Interviewer: A phenylalanine sits on a strand of our target, cytidine deaminase from Saliphagus, in a site otherwise rich in charged residues. An antibody Fv is set against it.

The target reads: MTDRQDLIEAAREIQTEAHVPYSEYRVGAAIETTDGEVYTGCNIENANYSNSLHAEEVAVGKAIADGNRDFSRIAVSSSRRDGVTPCGMCRQTLAEFCGEEFPVFCDADGEVEAYTLGELLPAAISEETLE

The starting Fv reads: VH: QVQLQQSGAELVKPGASVKLSCKASGYTFIRAFMYWVKQRPGQGLEWIGEIEILFIATNFNEKFKSKATLTVDKSSSTAYMQLSSLTSEDSAVYYCTRGGSNGYWGQGTLVTVSA VL: DIQMTQSPASLSVSVGETVTITCRASENIKKELAWYQQKQGKSPQLLVYAASNLKDGVPSRFSGSGSGTQYSLKINSLQSEDFGSYYCQHSRSTPWTFGGGTKLEIK

Co-folded model of the target and the binder:
């Protein structure tokens, strides 16, 4: 089992690889599988800001591409250490694989804030509403 | 404003247990961690451990793992630390702290272990 | 565990002087370091977080610097209210550890 601090540090470290020429706001994410594997991702900006890739989606995407479907928790950190939470699209992506009680840890400079995915996305679009 | 109000001083005998409290106000209690720190005169500060309040997950300095137990009461926004099998080495001031860039500490609770 | 070595252990100085307190970590802590001030009989008070960020309300005569394993707190033009004890603390990994402290006394 990965120490919670190690997961947060993985999110902090990967943000240095972020491609953020427009905002210079780096975000890193680290998601842990139930087997204890950690996948990291960082944001990738482009000139059309609405199409930028988010750190959480990169992390999940790498894990999925490597055959993983079951996750235990995610950590998110920004270069400002401001307690950034996953954006609405990232919350929906996580909801495809993770339940309402899924732990989300958000980094705020020597302080970590804990959320459930359900409280971040209480009106999530579900398979039932789409059907 | 953020406040951490700790319980009053304790005078206890060796071998006993004591339960210290830390009542939080001015922020959303379950959002943050609570940390505990020991300070003996002339010995500096020692991190005891932490409790993540939302999921009730604890992590301890190995030195204190068999000494301290951390719990919370979410409905009263109160964190607790129980110290067991007290010895003179446990005589200290104990702080709760939110930590990080907020930097808020309780006022400390003096525990004196005396025969 | 990461050990923090703080120096000096004590320092006797006059109002108006400039002092530097140092902390060395046993391994790279990537600026995950805080500085605290503690007055006698009081709880620690945060001065600097993330190695160099001054907490709101702390006088600008305080500054933190450093990276890797070497960190410093500098106090310019000491005031009478600056006397007390100072501690560094890393938050890189658990357990968090403190430096041994520096007692800053009036000469």
């Amino acid at each position: 089992m990965t120490d919670r601090q190690d997961l947060i540090e993985a999110a902090r470290e990967i943000q240095t690889e972020a491609h953020v020429p427009y905002s210079e706001y780096r975000v890193g994410a680290a998601i842990e599988t139930t087997d204890g594997e950690v996948y990291t991702g960082c944001n990738i900006e482009n000139a059309n800001y609405s199409n930028s890739l988010h750190a959480e989606e990169v992390a999940v995407g790498k894990a999925i591409a490597d055959g993983n479907r079951d996750f235990s928790r995610i950590a998110v950190s920004s270069s400002r250490r401001d307690g950034v939470t996953p954006c609405g699209m990232c919350r929906q992506t996580l909801a495809e694989f993770c339940g309402e009680e899924f732990p989300v840890f958000c980094d705020a400079d020597g302080e970590v804030e804990a959320y459930t995915l359900g409280e971040l996305l209480p009106a999530a679009i579900s398979e039932e509403t789409l059907e | 404003q953020v406040q951490l109000q700790q319980s009053g001083a304790e005078l206890v005998k060796p071998g006993a247990s004591v339960k210290l409290s830390c009542k939080a106000s001015g922020y959303t209690f379950i959002r943050a961690f609570m940390y505990w720190v020991k300070q003996r005169p002339g010995q500096g500060l020692e991190w005891i451990g932490e409790i993540e309040i939302l999921f009730i997950a604890t992590n301890f300095n190995e030195k204190f793992k068999s000494k301290a137990t951390l719990t919370v009461d979410k409905s009263s926004s109160t964190a607790y630390m129980q110290l067991s099998s007290l010895t003179s080495e446990d005589s200290a001031v104990y702080y709760c702290t939110r930590g990080g860039s907020n930097g808020y500490w309780g006022q400390g609770t003096l525990v004196t272990v005396s025969a | 565990d990461i050990q923090m070595t703080q120096s000096p252990a004590s320092l006797s100085v006059s109002v108006g002087e400039t002092v530097t307190i140092t902390c060395r970590a046993s391994e790279n802590i990537k600026k995950e370091l805080a500085w605290y001030q503690q007055k006698q009989g009081k709880s620690p008070q945060l001065l600097v977080y993330a190695a160099s960020n001054l907490k709101d309300g702390v006088p600008s005569r305080f500054s933190g610097s450093g990276s890797g394993t070497q960190y410093s707190l500098k106090i310019n033009s000491l005031q009478s209210e600056d006397f007390g004890s100072y501690y560094c603390q890393h938050s890189r990994s658990t357990p968090w550890t403190f430096g041994g402290g520096t007692k800053l006394e009036i000469k």

Designer: Both the complexes and the binding outcomes are computed, with nothing measured. That phenylalanine is F105. Target residues go unprefixed, while H: and L: mark the antibody's heavy and light chains, each numbered sequentially.

Interviewer: What happens with H:F33V, H:F55Q and L:R92K?

Designer: H:F33 rests against R4 and V112, H:F55 covers P103, F105 and A114 through T116, and L:R92 pairs with E9 and E13. The step is predicted to be very harmful, leaving no reliable pose. Lost aromatic packing may contribute, but the substitutions cannot be separated.

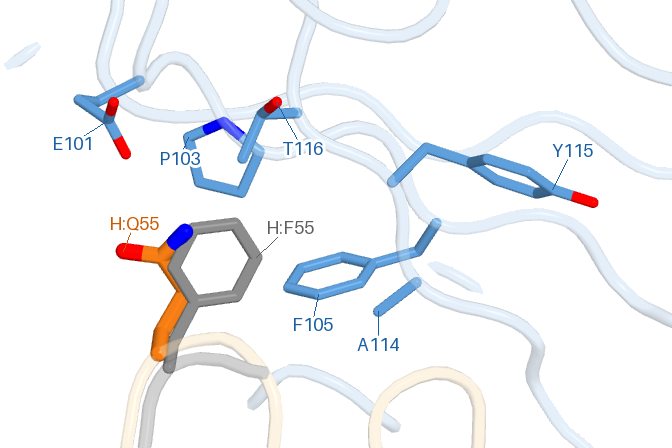
H:F55Q beside P103, F105 and Y115, with old side chain gray, new orange and target residues blue. Each close-up shows one of several predicted models, with close polar atoms joined by dashes; the text counts only contacts that most of the models share.

Interviewer: And H:E50D, H:E52G and H:R98D?

Designer: H:E50 forms a salt bridge with R4, H:E52 lies against F105 and A114, and H:R98 pairs with E111. This ranks far lower, with no dependable placement. Plausibly, the shorter acid misses R4, glycine gives up packing, and H:D98 repels E111.

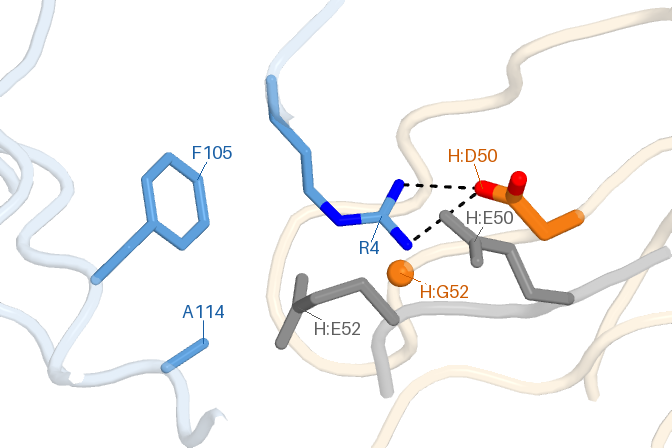
H:E52G and H:E50D with R4, F105 and A114.

Interviewer: What about H:R31T, H:A32V and H:F55L?

Designer: H:R31 lies along E113 and Y115, hydrogen-bonds to the A114 backbone and pairs with E119. H:A32 grazes V112, and H:F55 covers the F105 patch. Predicted binding diminishes sharply and the pose is uncertain. Threonine probably cannot reach E119, and leucine offers less surface than a ring.

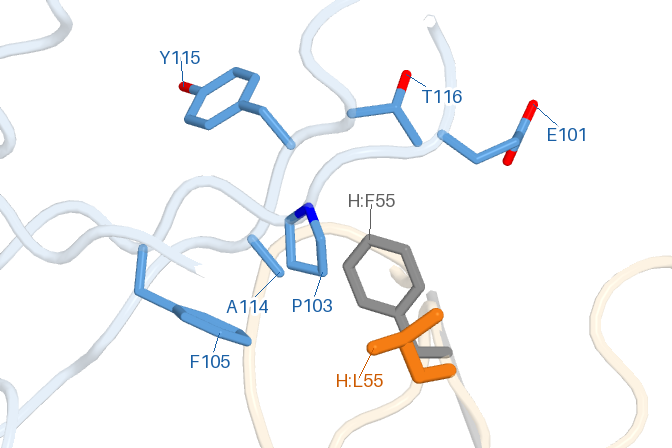
H:F55L near P103, F105 and Y115, overlaid on the earlier pose.

Interviewer: Suppose the light chain takes L:A50Y, L:S91D and L:T94N.

Designer: L:A50 brushes D109, the L:S91 backbone bonds to Q5, and L:T94 hydrogen-bonds to D3. The step is predicted to be harmless but no gain, so the start remains the running best. Tyrosine meets R81 and asparagine only skims D3, perhaps an even trade. The Q5 bond survives, as backbone bonds can when side chains change.

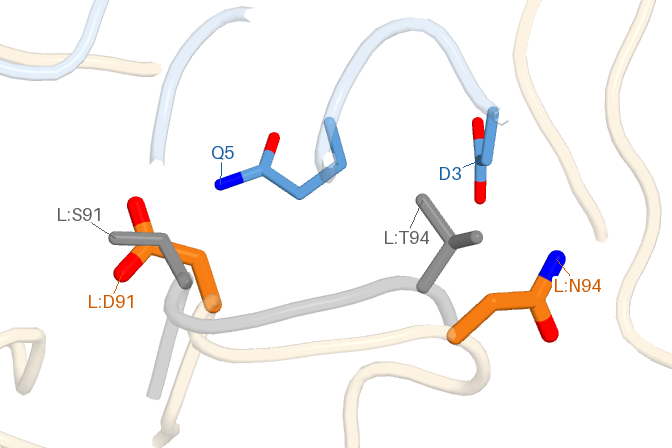
L:S91D and L:T94N with D3 and Q5.

Interviewer: How do H:E50S, L:K30Y and L:T94I fare?

Designer: The original residues pair with R4, pair with E13 and bond to D3, respectively. The variant ranks much lower and has no trustworthy pose. Removing both charges and a hydroxyl likely leaves those target residues poorly partnered.

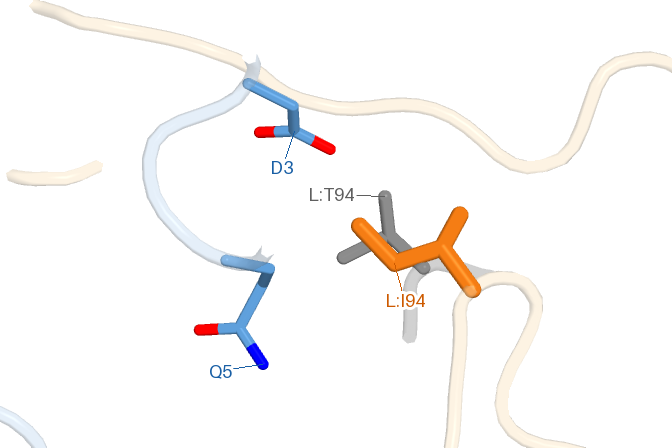
L:T94I near D3 and Q5.

Interviewer: Take H:R31L, H:F33Y and H:N102H.

Designer: H:R31 spans E113 to Y115 and reaches E119, H:F33 contacts R4 and V112, and H:N102 bonds to E111. The combination is predicted to be strongly harmful. No convincing complex emerges, though leucine's inability to pair with E119 is one candidate cause.

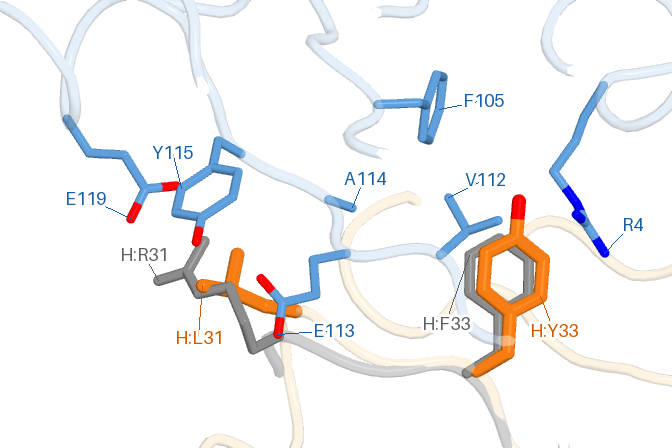
H:R31L and H:F33Y near R4, V112, Y115 and E119, overlaid on the earlier pose.

Interviewer: And H:R31W with H:F33Y and H:Y35S?

Designer: The first two positions have those same partners, and H:Y35 lightly touches R4. This ranks far lower too, without a settled pose. Tryptophan's bulk may not replace a charge, but H:F33Y appears in both steps and could share the blame.

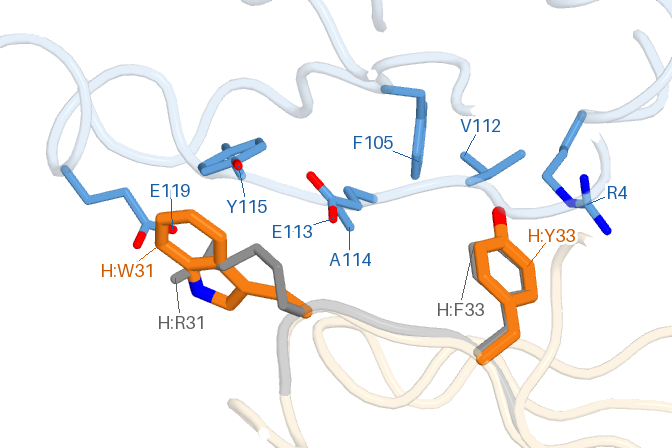
H:R31W and H:F33Y near R4, V112, Y115 and E119, overlaid on the earlier pose.

Interviewer: What comes of H:A32L, H:S101R and H:G103D?

Designer: H:A32 grazes V112, H:S101 bonds to D109 backbone to backbone, and H:G103 has no lasting contact. The step is predicted to boost binding greatly and becomes the running best. H:R101 bonds to the A108 and D109 backbones and pairs with E111, H:L32 skims E111 through E113, and H:D103 makes no stable contact. Arginine's fit to this acidic stretch may outweigh its closeness to R81 and the lost bridge between L:E32 and R81, though nothing isolates it.

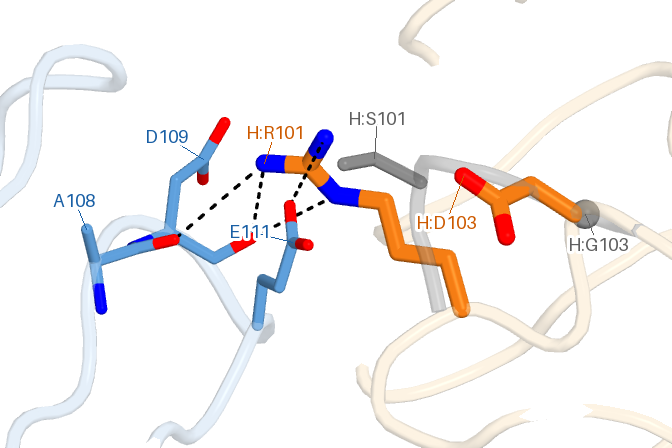
H:S101R and H:G103D with A108, D109 and E111.

Interviewer: From there, what about H:R31Q, H:L54H and L:Y49K?

Designer: H:R31 pairs with E119, H:L54 sits against A114 and Y115, and framework residue L:Y49 bonds to R81. Binding is predicted to diminish steeply, with no credible placement. Possibly the lost bridge, a more polar residue against Y115 and a lysine facing R81 add up.

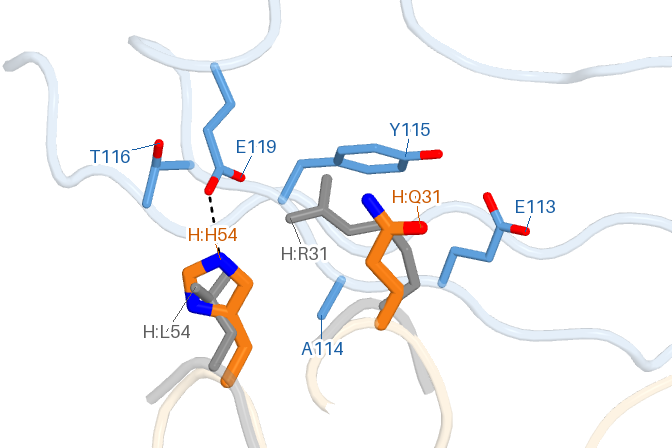
H:R31Q and H:L54H near A114, Y115 and E119.

Interviewer: How about H:F33Q and H:F55D?

Designer: H:F33 leans on R4, while H:F55 covers P103, F105, Y115 and T116. The pair ranks lower. Glutamine keeps contact with R4 and adds a hydrogen bond, and H:E52 takes over the R4 bridge from H:E50. Aspartate only grazes P103 and F105, so a small acid probably suits that largely nonpolar patch poorly.

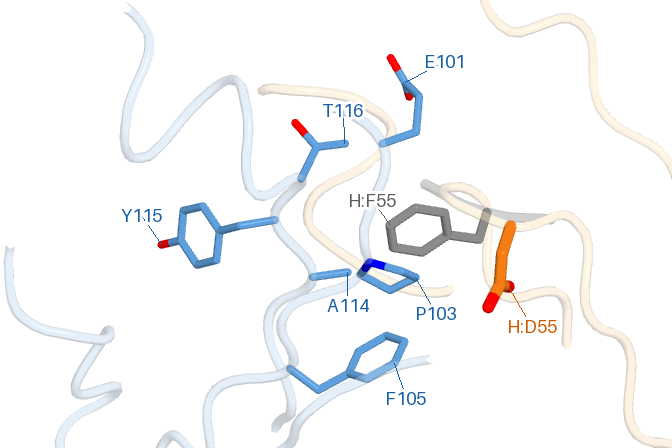
H:F55D beside P103, F105, Y115 and T116.

Interviewer: And H:F33V with H:R98K?

Designer: H:F33 leans on R4, and H:R98 now only brushes E111. This is predicted to be helpful, and both carry into the running best. The new residues touch those partners lightly and H:E52 loses A114, so contacts do not explain the gain. Valine is tolerated here, which suggests the first step suffered from its other substitutions or its different background.

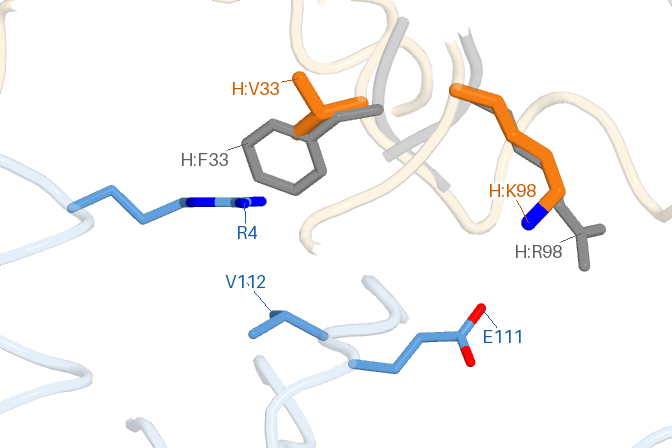
H:F33V and H:R98K with R4, E111 and V112.

Interviewer: What follows from H:V33K and H:R101Q?

Designer: H:V33 grazes R4, and H:R101 bonds to the D109 backbone near R81. The variant ranks far lower. Glutamine keeps that bond and meets G110, but lysine puts positive charge against R4, and the light chain loses its R12 bridge and D3 bond. Repulsion may be responsible, as may removing a positive charge from an acidic loop.

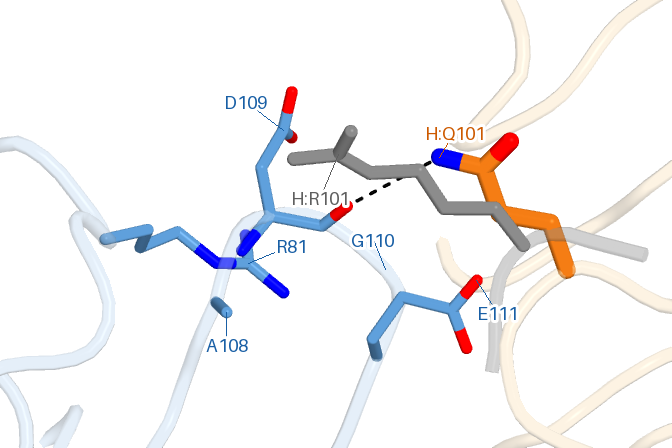
H:R101Q among R81, D109, G110 and E111.

Interviewer: Consider H:I56R, H:K98R and H:N102L.

Designer: H:K98 brushes E111, and the other two have no persistent contact in the running best. The step is predicted to boost binding, so all three carry forward. None of the new residues holds a contact. H:R101 no longer crowds R81, but H:D103 approaches the like-charged E111, leaving the reason unclear.

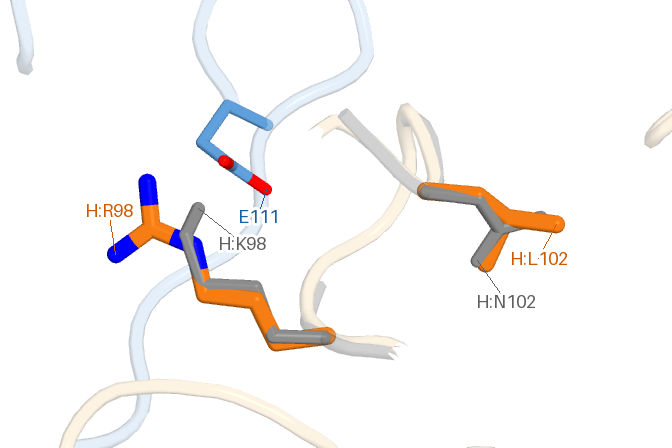
H:K98R and H:N102L with E111.

Interviewer: What about H:L32Y, H:L54N and H:G100R?

Designer: H:L32 rests on E111, H:L54 on A114 and Y115, and the H:G100 backbone bonds to E111. This is predicted to be very harmful, and no pose is reliable. The larger residues may crowd the target strand, while asparagine gives up nonpolar packing.

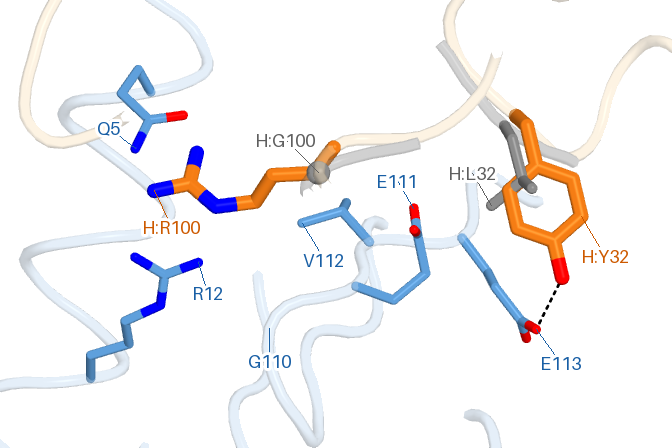
H:G100R and H:L32Y near G110, E111, V112 and E113.

Interviewer: And H:R31Y with L:A50Y?

Designer: H:R31 contacts E113, A114, Y115 and E119, while L:A50 has no steady partner. The pair ranks much lower. H:Y31 keeps Y115 and the backbone-to-backbone bond with A114, but loses E113 and E119. Bonds to D3 and from H:G100 to E111 also go, despite new H:E52 and H:R101 contacts. L:Y50 makes no stable contact and belonged to a harmless step earlier, so losing arginine is the likelier cause.

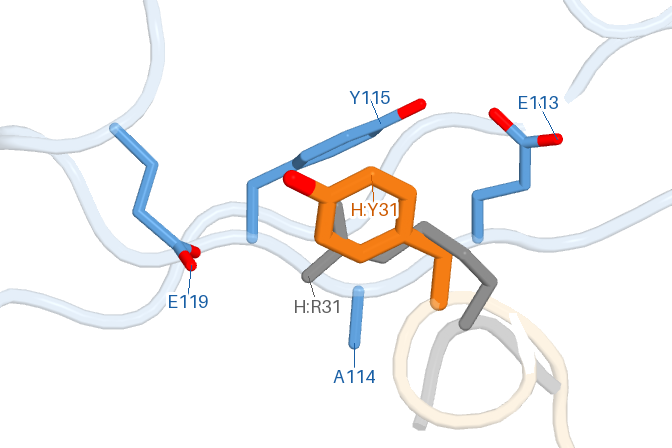
H:R31Y with E113, A114, Y115 and E119.

Interviewer: Which design comes out best overall?

Designer: The one carrying H:A32L, H:F33V, H:I56R, H:S101R, H:N102L and H:G103D, with H:R98 restored and the light chain unchanged. It ranks far higher than the start, and its interface is confidently predicted.

Its sequences are: VH: QVQLQQSGAELVKPGASVKLSCKASGYTFIRLVMYWVKQRPGQGLEWIGEIEILFRATNFNEKFKSKATLTVDKSSSTAYMQLSSLTSEDSAVYYCTRGGRLDYWGQGTLVTVSA VL: DIQMTQSPASLSVSVGETVTITCRASENIKKELAWYQQKQGKSPQLLVYAASNLKDGVPSRFSGSGSGTQYSLKINSLQSEDFGSYYCQHSRSTPWTFGGGTKLEIK

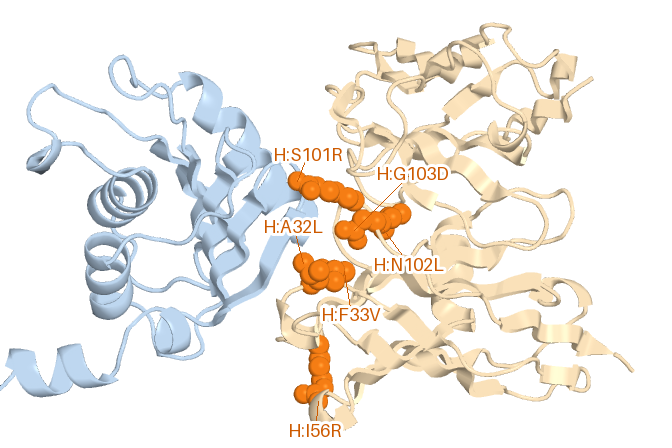
The final complex, with target pale blue, binder pale orange and side chains differing from the start as orange spheres.

Interviewer: So what does this target want from a binder?

Designer: The predictions favor arginine at H:31, lying along the strand and reaching E119, with nonpolar H:L54 against A114 and Y115 and aromatic H:F55 over P103 and F105. Every step replacing one of these ranks lower, though always alongside other substitutions. Around D109 and E111, they favor H:L32, the H:G100 backbone and H:R101.

Elsewhere they favor matched charges: H:E50 for R4, L:E32 for R12, L:K30 for E13, and L:R92 for E9 and E13. Hydrogen bonds to D3, Q5 and R81 complete the interface, and a small valine suffices at H:33. The predictions argue against positive charge facing R4, small or polar residues over the F105 patch, and leaving E119 without a partner.